An arginine projecting from a strand, with charged neighbors on one side and a hydrophobic patch on the other, marked the site on molybdopterin converting factor subunit 1 from Bacillota. The binder was an antibody Fv.

Target sequence: MSDIKVEVRLFAYLRENRGKVLYTNADTIRKVLDELKISDEDAHIILLNGHDADREHSLKDGDVLSIFPQVGGG

Starting Fv: VH: EVQLVESGGGLVQPGKSLKLSCEASGFTFSDSSMHWVRQAPGRGLESVAYISNDGSITKYADAVKGRFTVSRDNAKNLLFLQMNILKSEDTAMYYCARDDSDFTYWGQGTMVTVSS VL: DIQMTQSPSSLPASLGDRVTINCQASQDIFDAVNWYQQKPGKAPKLLIYYADDLADGVPSRFSGSGSGRDSSFTISSLESEDIGSYYCQQDLLSFWTFGPGTKLEIK

Co-folded model of the target and the binder:
């Protein structure tokens, strides 16, 4: 498999038992969600390098993935 | 408890080099991404450098690219900033900071003065 | 890079005033904004994370809000210990950027 490294930044309750910043070698967003056991419902907003991305999108070395759950109050 | 202690600051002449250190304790340093942030006297906060948990990814402010190098020694819980070709505009308090928890933790800083 | 702007740059206020500081990002950062207080001679102190969550031990007179590009920070009733500088910071990407700061002063 590829020798890529992707930074994953988690927000709100997604951080519980996972941490704020993680690193992975997964080469698609779908694989990241599977690896972290984050459901499609819980991965409400997905940003790749600050921009909206499809869950099936490919990942490259040095990419930054930011994942937000459904909006809470506030 | 999380502690970050910067050292290595001082008075240096323009064009010279200086290496800062940040000693970390109270957390698993090798799991954390780290930051250097500086503040010139009377001025605001400016990010200088970022380094991933294992050091494989680094990022720099444009003003320091090619002159500064961030590195880490995870066996010794140390973060470094090698500063080359120092300029008067690099005069600042330099802080190290931890990013990988719900709270950002900062050291107390080390002062670098670049003057003739 | 995500650029952050902040207004006002200087804010004279009286004890007991309601104080509001605004921050704007160059792109949508959702709720990925933090607010710091810095007292003279001290390291910055986190007050608000993710737009509206109070950091541990921070008094309830401090609050924040924000979505998209815009965020704000409010002190409901200014106390003398609140004097200092305040910075917003984007936390969406790995390389941080800060607003230019707001100096809060007694008028």
């Amino acid at each position: 498999m590829s020798d890529i490294k992707v930074e994953v930044r988690l927000f709100a309750y997604l951080r519980e038992n996972r941490g704020k910043v993680l690193y992975t070698n997964a080469d698609t967003i779908r694989k990241v969600l599977d690896e972290l056991k984050i459901s499609d419902e819980d991965a409400h907003i997905i940003l790749l390098n600050g921009h909206d991305a499809d869950r099936e999108h490919s990942l490259k070395d040095g990419d930054v993935l930011s994942i937000f759950p459904q909006v809470g109050g506030g | 408890e999380v502690q970050l202690v910067e050292s290595g600051g001082g008075l240096v002449q323009p064009g010279k080099s200086l290496k800062l250190s940040c000693e970390a304790s109270g957390f698993t340093f090798s799991d954390s991404s780290m930051h250097w942030v500086r503040q010139a006297p009377g001025r605001g906060l400016e990010s200088v450098a970022y380094i991933s948990n294992d050091g494989s990814i680094t990022k720099y402010a444009d003003a320091v690219k090619g002159r500064f190098t961030v590195s880490r020694d995870n066996a010794k819980n140390l973060l470094f900033l090698q500063m080359n070709i120092l300029k008067s505009e690099d005069t600042a308090m330099y802080y190290c900071a931890r990013d990988d928890s719900d709270f950002t933790y900062w050291g107390q800083g080390t002062m670098v003065t670049v003057s003739s | 890079d995500i650029q952050m702007t902040q207004s006002p740059s200087s804010l004279p206020a009286s004890l007991g005033d309601r104080v509001t500081i605004n921050c704007q990002a160059s792109q949508d950062i959702f709720d990925a904004v933090n607010w710091y207080q810095q007292k003279p001679g001290k390291a910055p102190k986190l007050l608000i994370y993710y737009a509206d969550d109070l950091a541990d031990g921070v008094p309830s007179r401090f609050s924040g809000s924000g979505s998209g590009r815009d965020s704000s920070f409010t002190i409901s009733s200014l106390e003398s210990e609140d004097i200092g500088s305040y910075y917003c910071q984007q936390d969406l990407l790995s390389f941080w950027t800060f607003g230019p700061g707001t100096k809060l002063e007694i008028k």

Nothing was measured in a laboratory: every structure and outcome was computed. Binder residues are labelled HC (heavy chain) or LC (light chain), target residues have no prefix, and numbering is sequential along each chain.

The first mutant combined HC S56G, LC F30I and LC L93S. The serine had grazed K5, the phenylalanine had covered I45, L47 and F68, and the leucine had rested on N49. The set was computed to be strongly unfavorable, and the starting design remained the incumbent. No reliable complex emerged, and no single replacement could be blamed.

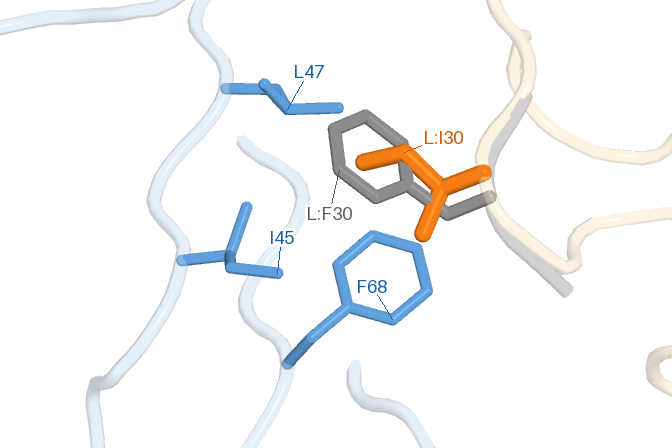
LC F30I is overlaid on the earlier pose beside I45, L47 and F68, with the old side chain gray, the new one orange and target residues blue. Each close-up shows one of several predicted models, with close polar atoms joined by dashes; the description keeps to bonds found in a majority of the models.

HC N53D and LC D31I replaced an asparagine that hydrogen-bonded to K5 and touched Y23, and an aspartate at the fringe of F11 and F68. The pair was predicted to boost binding and was carried forward. HC D53 formed a salt bridge with K5 while retaining Y23, and LC I31 and LC A32 both met F68. Charge pairing, better hydrophobic cover or both could have been responsible.

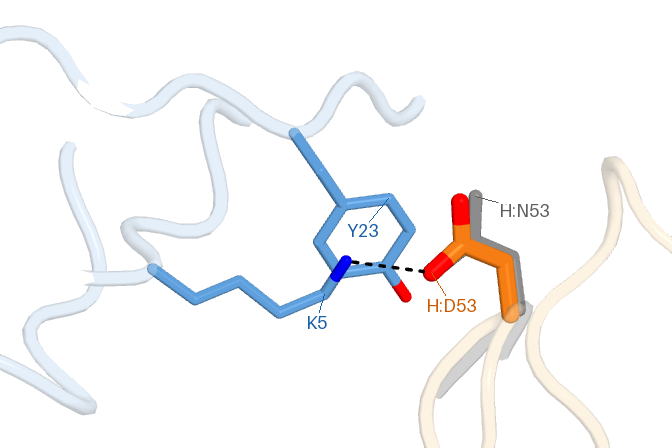
HC N53D is shown with K5 and Y23.

LC L92F enlarged a leucine that lay against L47 and F68 while its backbone hydrogen-bonded to R9 and S66. Predicted binding weakened sharply, and the leucine stayed. The mutant could not be placed with confidence; perhaps the rigid ring did not fit where the backbone was held so close.

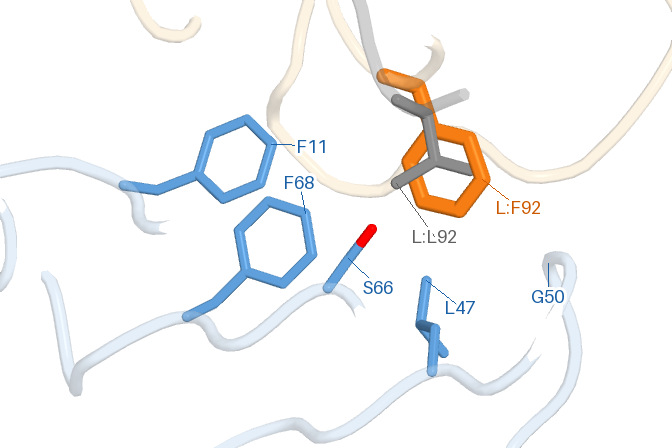
LC L92F appears among F11, L47, G50, S66 and F68.

Next, HC D53W was paired with LC S94P. The aspartate had engaged K5 and Y23, whereas the serine had only brushed E7, R9 and V64. This mutant was predicted to diminish binding greatly and was dropped. Proline pressed against those three residues and tryptophan kept Y23, but the salt bridge vanished, as did packing of HC D54 and HC I57 against K5. A looser hold on that lysine may have contributed.

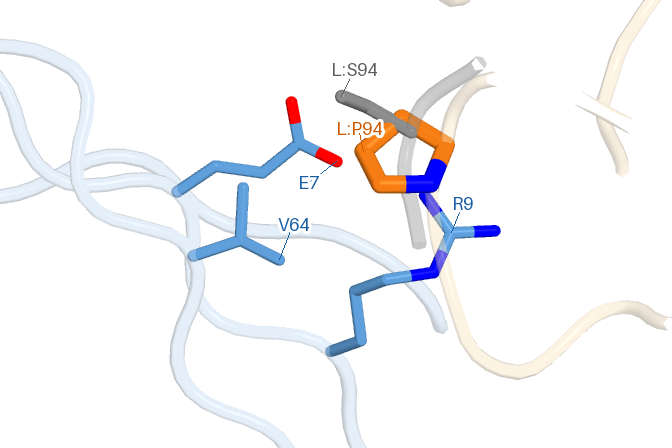
LC S94P is shown with E7, R9 and V64.

HC D99W and LC S94F put aromatic rings in place of an aspartate bridging R9 and K20 and that same serine. Computed to be highly unfavorable, they were discarded. No dependable pose was found, leaving lost charge pairing and crowding as plausible causes.

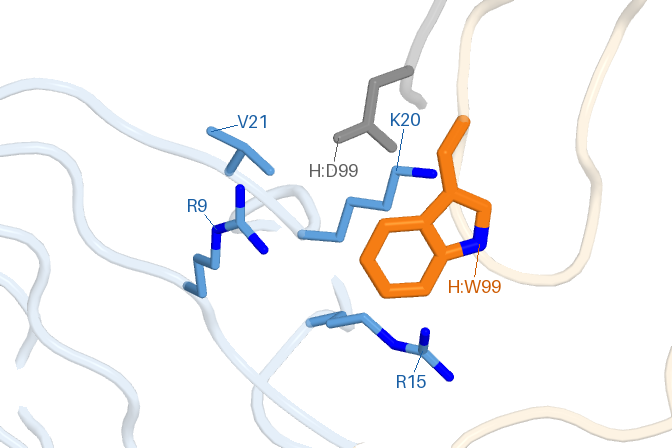
HC D99W appears beside R9, R15, K20 and V21.

LC S94T alone added a methyl group to the serine near E7, R9 and V64. It was predicted to weaken binding severely, so the incumbent stood. There was no convincing complex, and the serine's sparse contacts did not explain the loss, although the loop may have had little room for a branched residue.

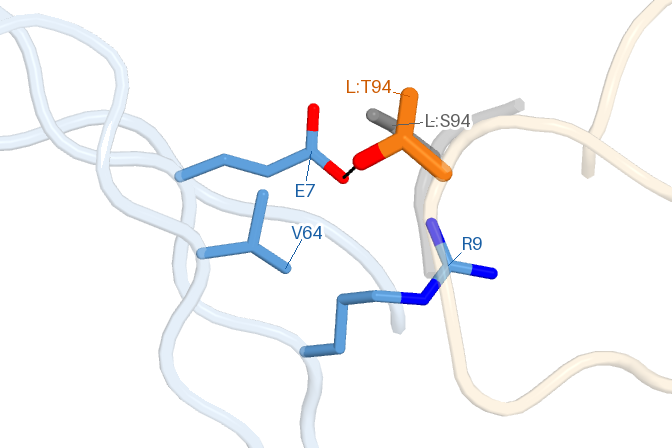
LC S94T is drawn with E7, R9 and V64.

LC L92I and LC L93Y altered adjacent leucines, the first contacting R9, L47, S66 and F68, the second N49 and V64. Binding was predicted to diminish steeply, and neither was kept. The pose was again uncertain. Together with LC L92F, this suggested a need for leucine's shape at LC 92, though the tyrosine could have been at fault here.

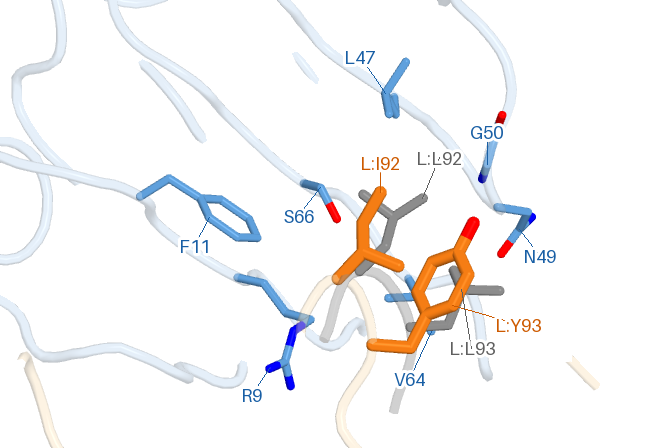
LC L92I and LC L93Y appear with surroundings that include R9, L47, N49, V64 and S66.

LC F30I was then made by itself, removing the ring that covered I45, L47 and F68. It was computed to be favorable and joined the incumbent. Isoleucine still reached I45 and F68, so a compact aliphatic group may have sat more comfortably on the patch. The first mutant's loss therefore probably involved its other replacements.

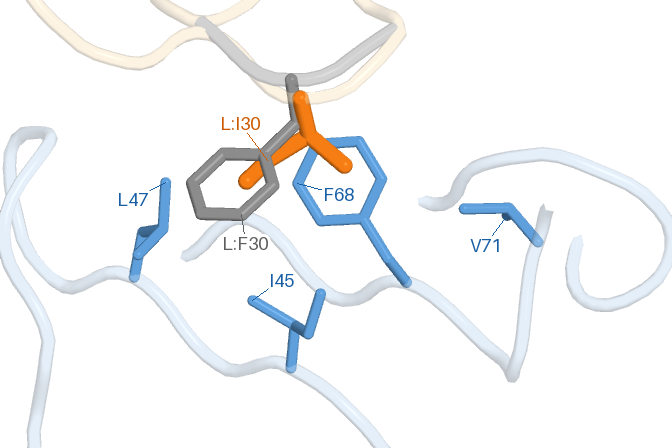
LC F30I is shown against I45, L47, F68 and V71.

LC Y50R and LC S94K replaced a tyrosine lying on F11, R15 and K20 and the serine bordering R9. The combination was predicted to weaken binding drastically and was set aside. No trustworthy pose resulted; two new positive charges may have been repelled by this basic part of the target.

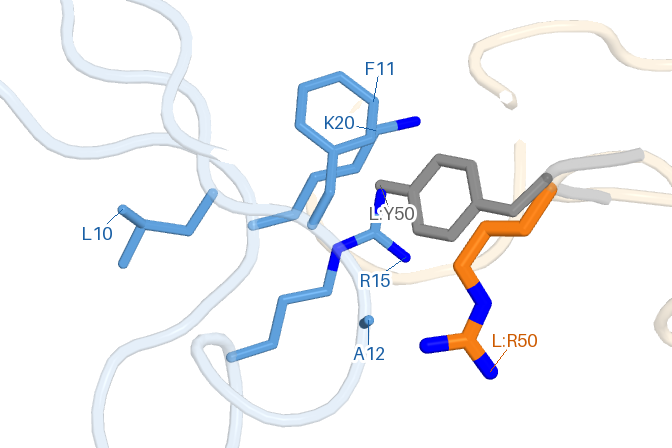
LC Y50R appears near L10, F11, A12, R15 and K20.

LC I29V trimmed a residue that scarcely reached F68. Predicted binding was essentially unchanged, and the incumbent was retained. Although LC Y50 gained contact with A12, the valine remained just as peripheral, which likely explained the indifference.

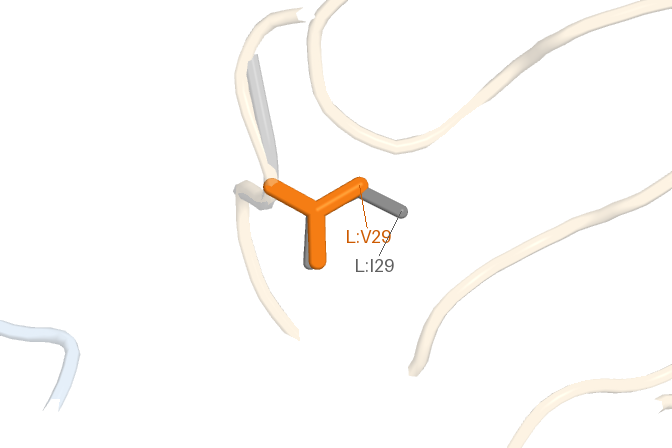
LC I29V is shown with no target residue close enough to draw.

HC S101D replaced a serine that hydrogen-bonded to R15 through both backbone and side chain. The computed effect was neutral, and the serine stayed. Aspartate kept the backbone bond and traded the other for one to the backbone of K20, apparently an even exchange.

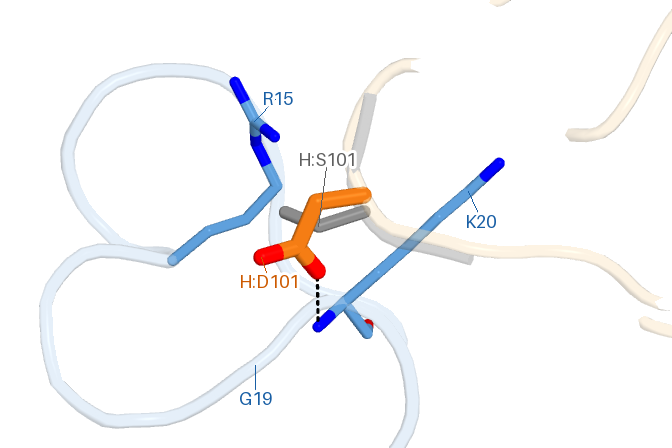
HC S101D is drawn with R15, G19 and K20.

LC D91N neutralized an aspartate that formed salt bridges with R9 and K20 and a backbone hydrogen bond with R9. It was computed to be unfavorable and was not adopted. Of those contacts, only the backbone bond survived. HC D100 also took over from HC D99 in pairing with K20, and HC S101 lost its backbone bond to R15. The charge seemed to help organize a wider network.

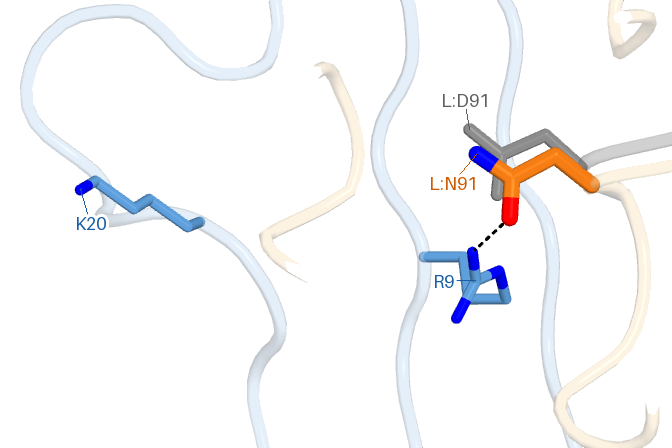
LC D91N appears beside R9 and K20.

HC D53P exchanged the aspartate that contacted K5 and Y23. This was predicted to diminish binding, so the incumbent held. Like tryptophan earlier, proline touched Y23 but offered K5 no partner, pointing to the value of the salt bridge.

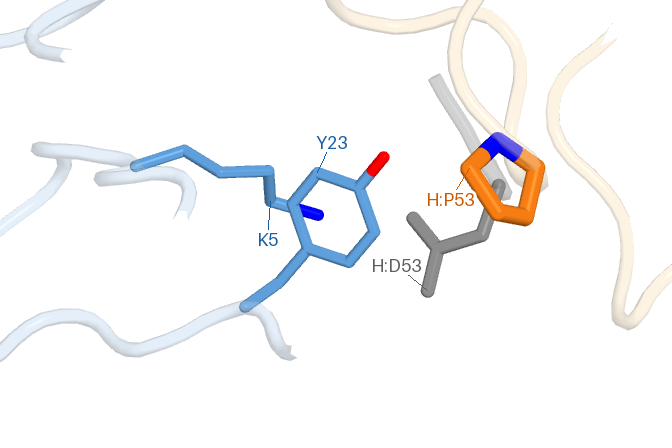
HC D53P is shown with K5 and Y23.

LC S94K and LC W96Q changed two residues in glancing contact with R9, the serine also skirting E7 and V64. They were computed to be very unfavorable and were abandoned. With no credible pose the cause remained open, though every mutant altering LC S94 had fared badly.

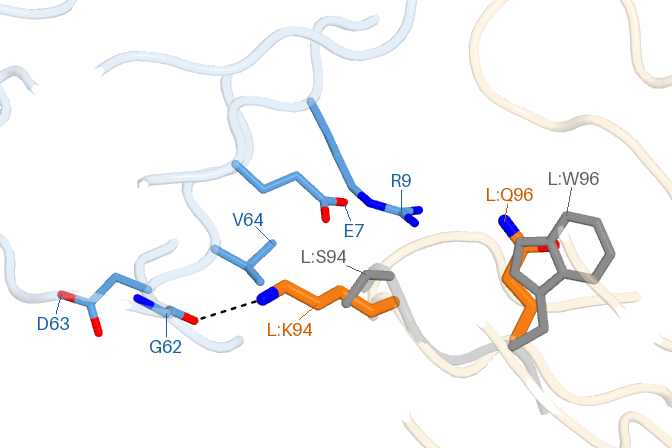
LC S94K and LC W96Q appear near E7, R9, G62, D63 and V64.

HC D99E came with LC D52T and LC D53S. The HC aspartate had bridged R9 and K20, while neither LC aspartate had any lasting target contact. Together they were predicted to strengthen binding, and all three were carried forward. Glutamate preserved both bridges and reached V21; LC Y50 gained A12, and LC D91 lost its salt bridge to R9. Longer reach was a plausible benefit, but this mutant did not isolate it.

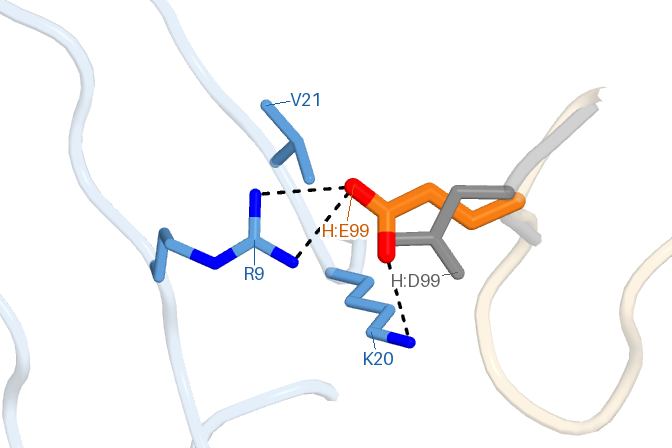
HC D99E is shown with R9, K20 and V21.

Another mutant combined HC D53N, HC E99D and LC I31G. The aspartate had contacted K5 and Y23, the glutamate R9, K20 and V21, and the isoleucine F68 and V71. Binding was predicted to weaken, and the incumbent remained. The K5 bridge became a hydrogen bond, V21 was released, and glycine hardly reached F68. Any of these losses could have mattered.

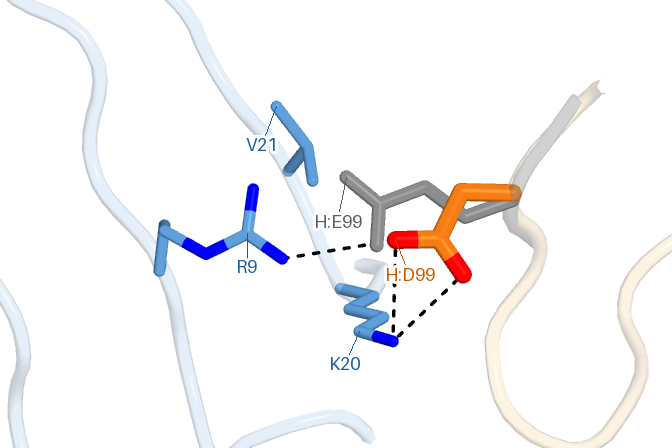
HC E99D, one of the three replacements, appears with R9, K20 and V21.

HC E99D alone shortened the glutamate spanning R9, K20 and V21. The reversion was computed to be unfavorable, so glutamate stayed. Aspartate kept both salt bridges, and LC D91 regained its bridge to R9, but the V21 contact disappeared. The extra methylene thus appeared useful in itself, probably through packing.

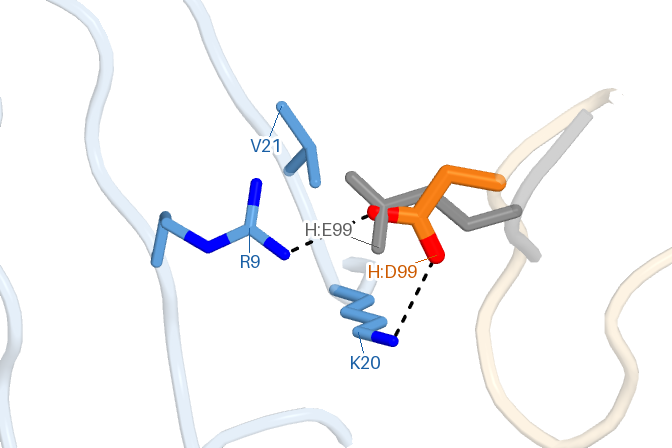
HC E99D alone is drawn beside R9, K20 and V21.

LC I31L moved the branch point of a side chain resting on F68 and V71. It was predicted to boost binding, and the mutant became the incumbent. Leucine retained V71, while LC Y50 left R15 and met F68, and LC S94 lost a hydrogen bond it had been making to E7. The hydrophobic patch may have been shared more comfortably, though the contacts gave no clear explanation.

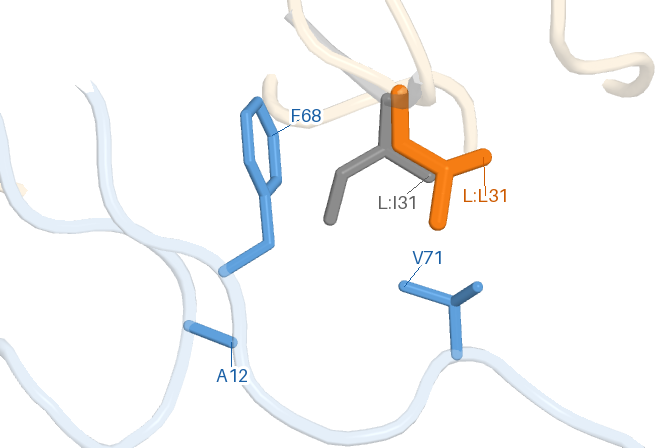
LC I31L is shown with A12, F68 and V71.

That mutant was the best overall and was computed to be far more favorable than the start, with a confidently predicted interface. It carried HC N53D, HC D99E, LC F30I, LC D31L, LC D52T and LC D53S.

Final Fv: VH: EVQLVESGGGLVQPGKSLKLSCEASGFTFSDSSMHWVRQAPGRGLESVAYISDDGSITKYADAVKGRFTVSRDNAKNLLFLQMNILKSEDTAMYYCAREDSDFTYWGQGTMVTVSS VL: DIQMTQSPSSLPASLGDRVTINCQASQDIILAVNWYQQKPGKAPKLLIYYATSLADGVPSRFSGSGSGRDSSFTISSLESEDIGSYYCQQDLLSFWTFGPGTKLEIK

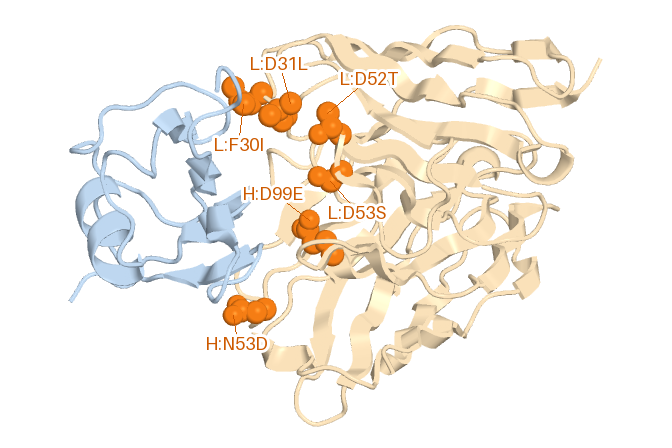
The whole final complex is shown with the target pale blue, the binder pale orange and side chains that differ from the start as orange spheres.

The predictions favored a binder that met the target's basic residues with acids: aspartates at HC 53 and HC 54 for K5, glutamate at HC 99 for R9 and K20 with reach to V21, and aspartate at LC 91 for K20. Over the hydrophobic patch of I45, L47, F68 and V71, they preferred aliphatic side chains, namely isoleucine at LC 30 and leucines at LC 31 and LC 92. Two tyrosines supported the modelled interface, HC Y50 hydrogen-bonding to E7 and Y23, and LC Y50 covering F11, A12 and F68. The predictions disfavored removing the charge at HC 53 or LC 91, placing phenylalanine at LC 92, and enlarging LC S94. Adding positive charge near R9, R15 and K20 also looked unfavorable, although it was only tried in combinations.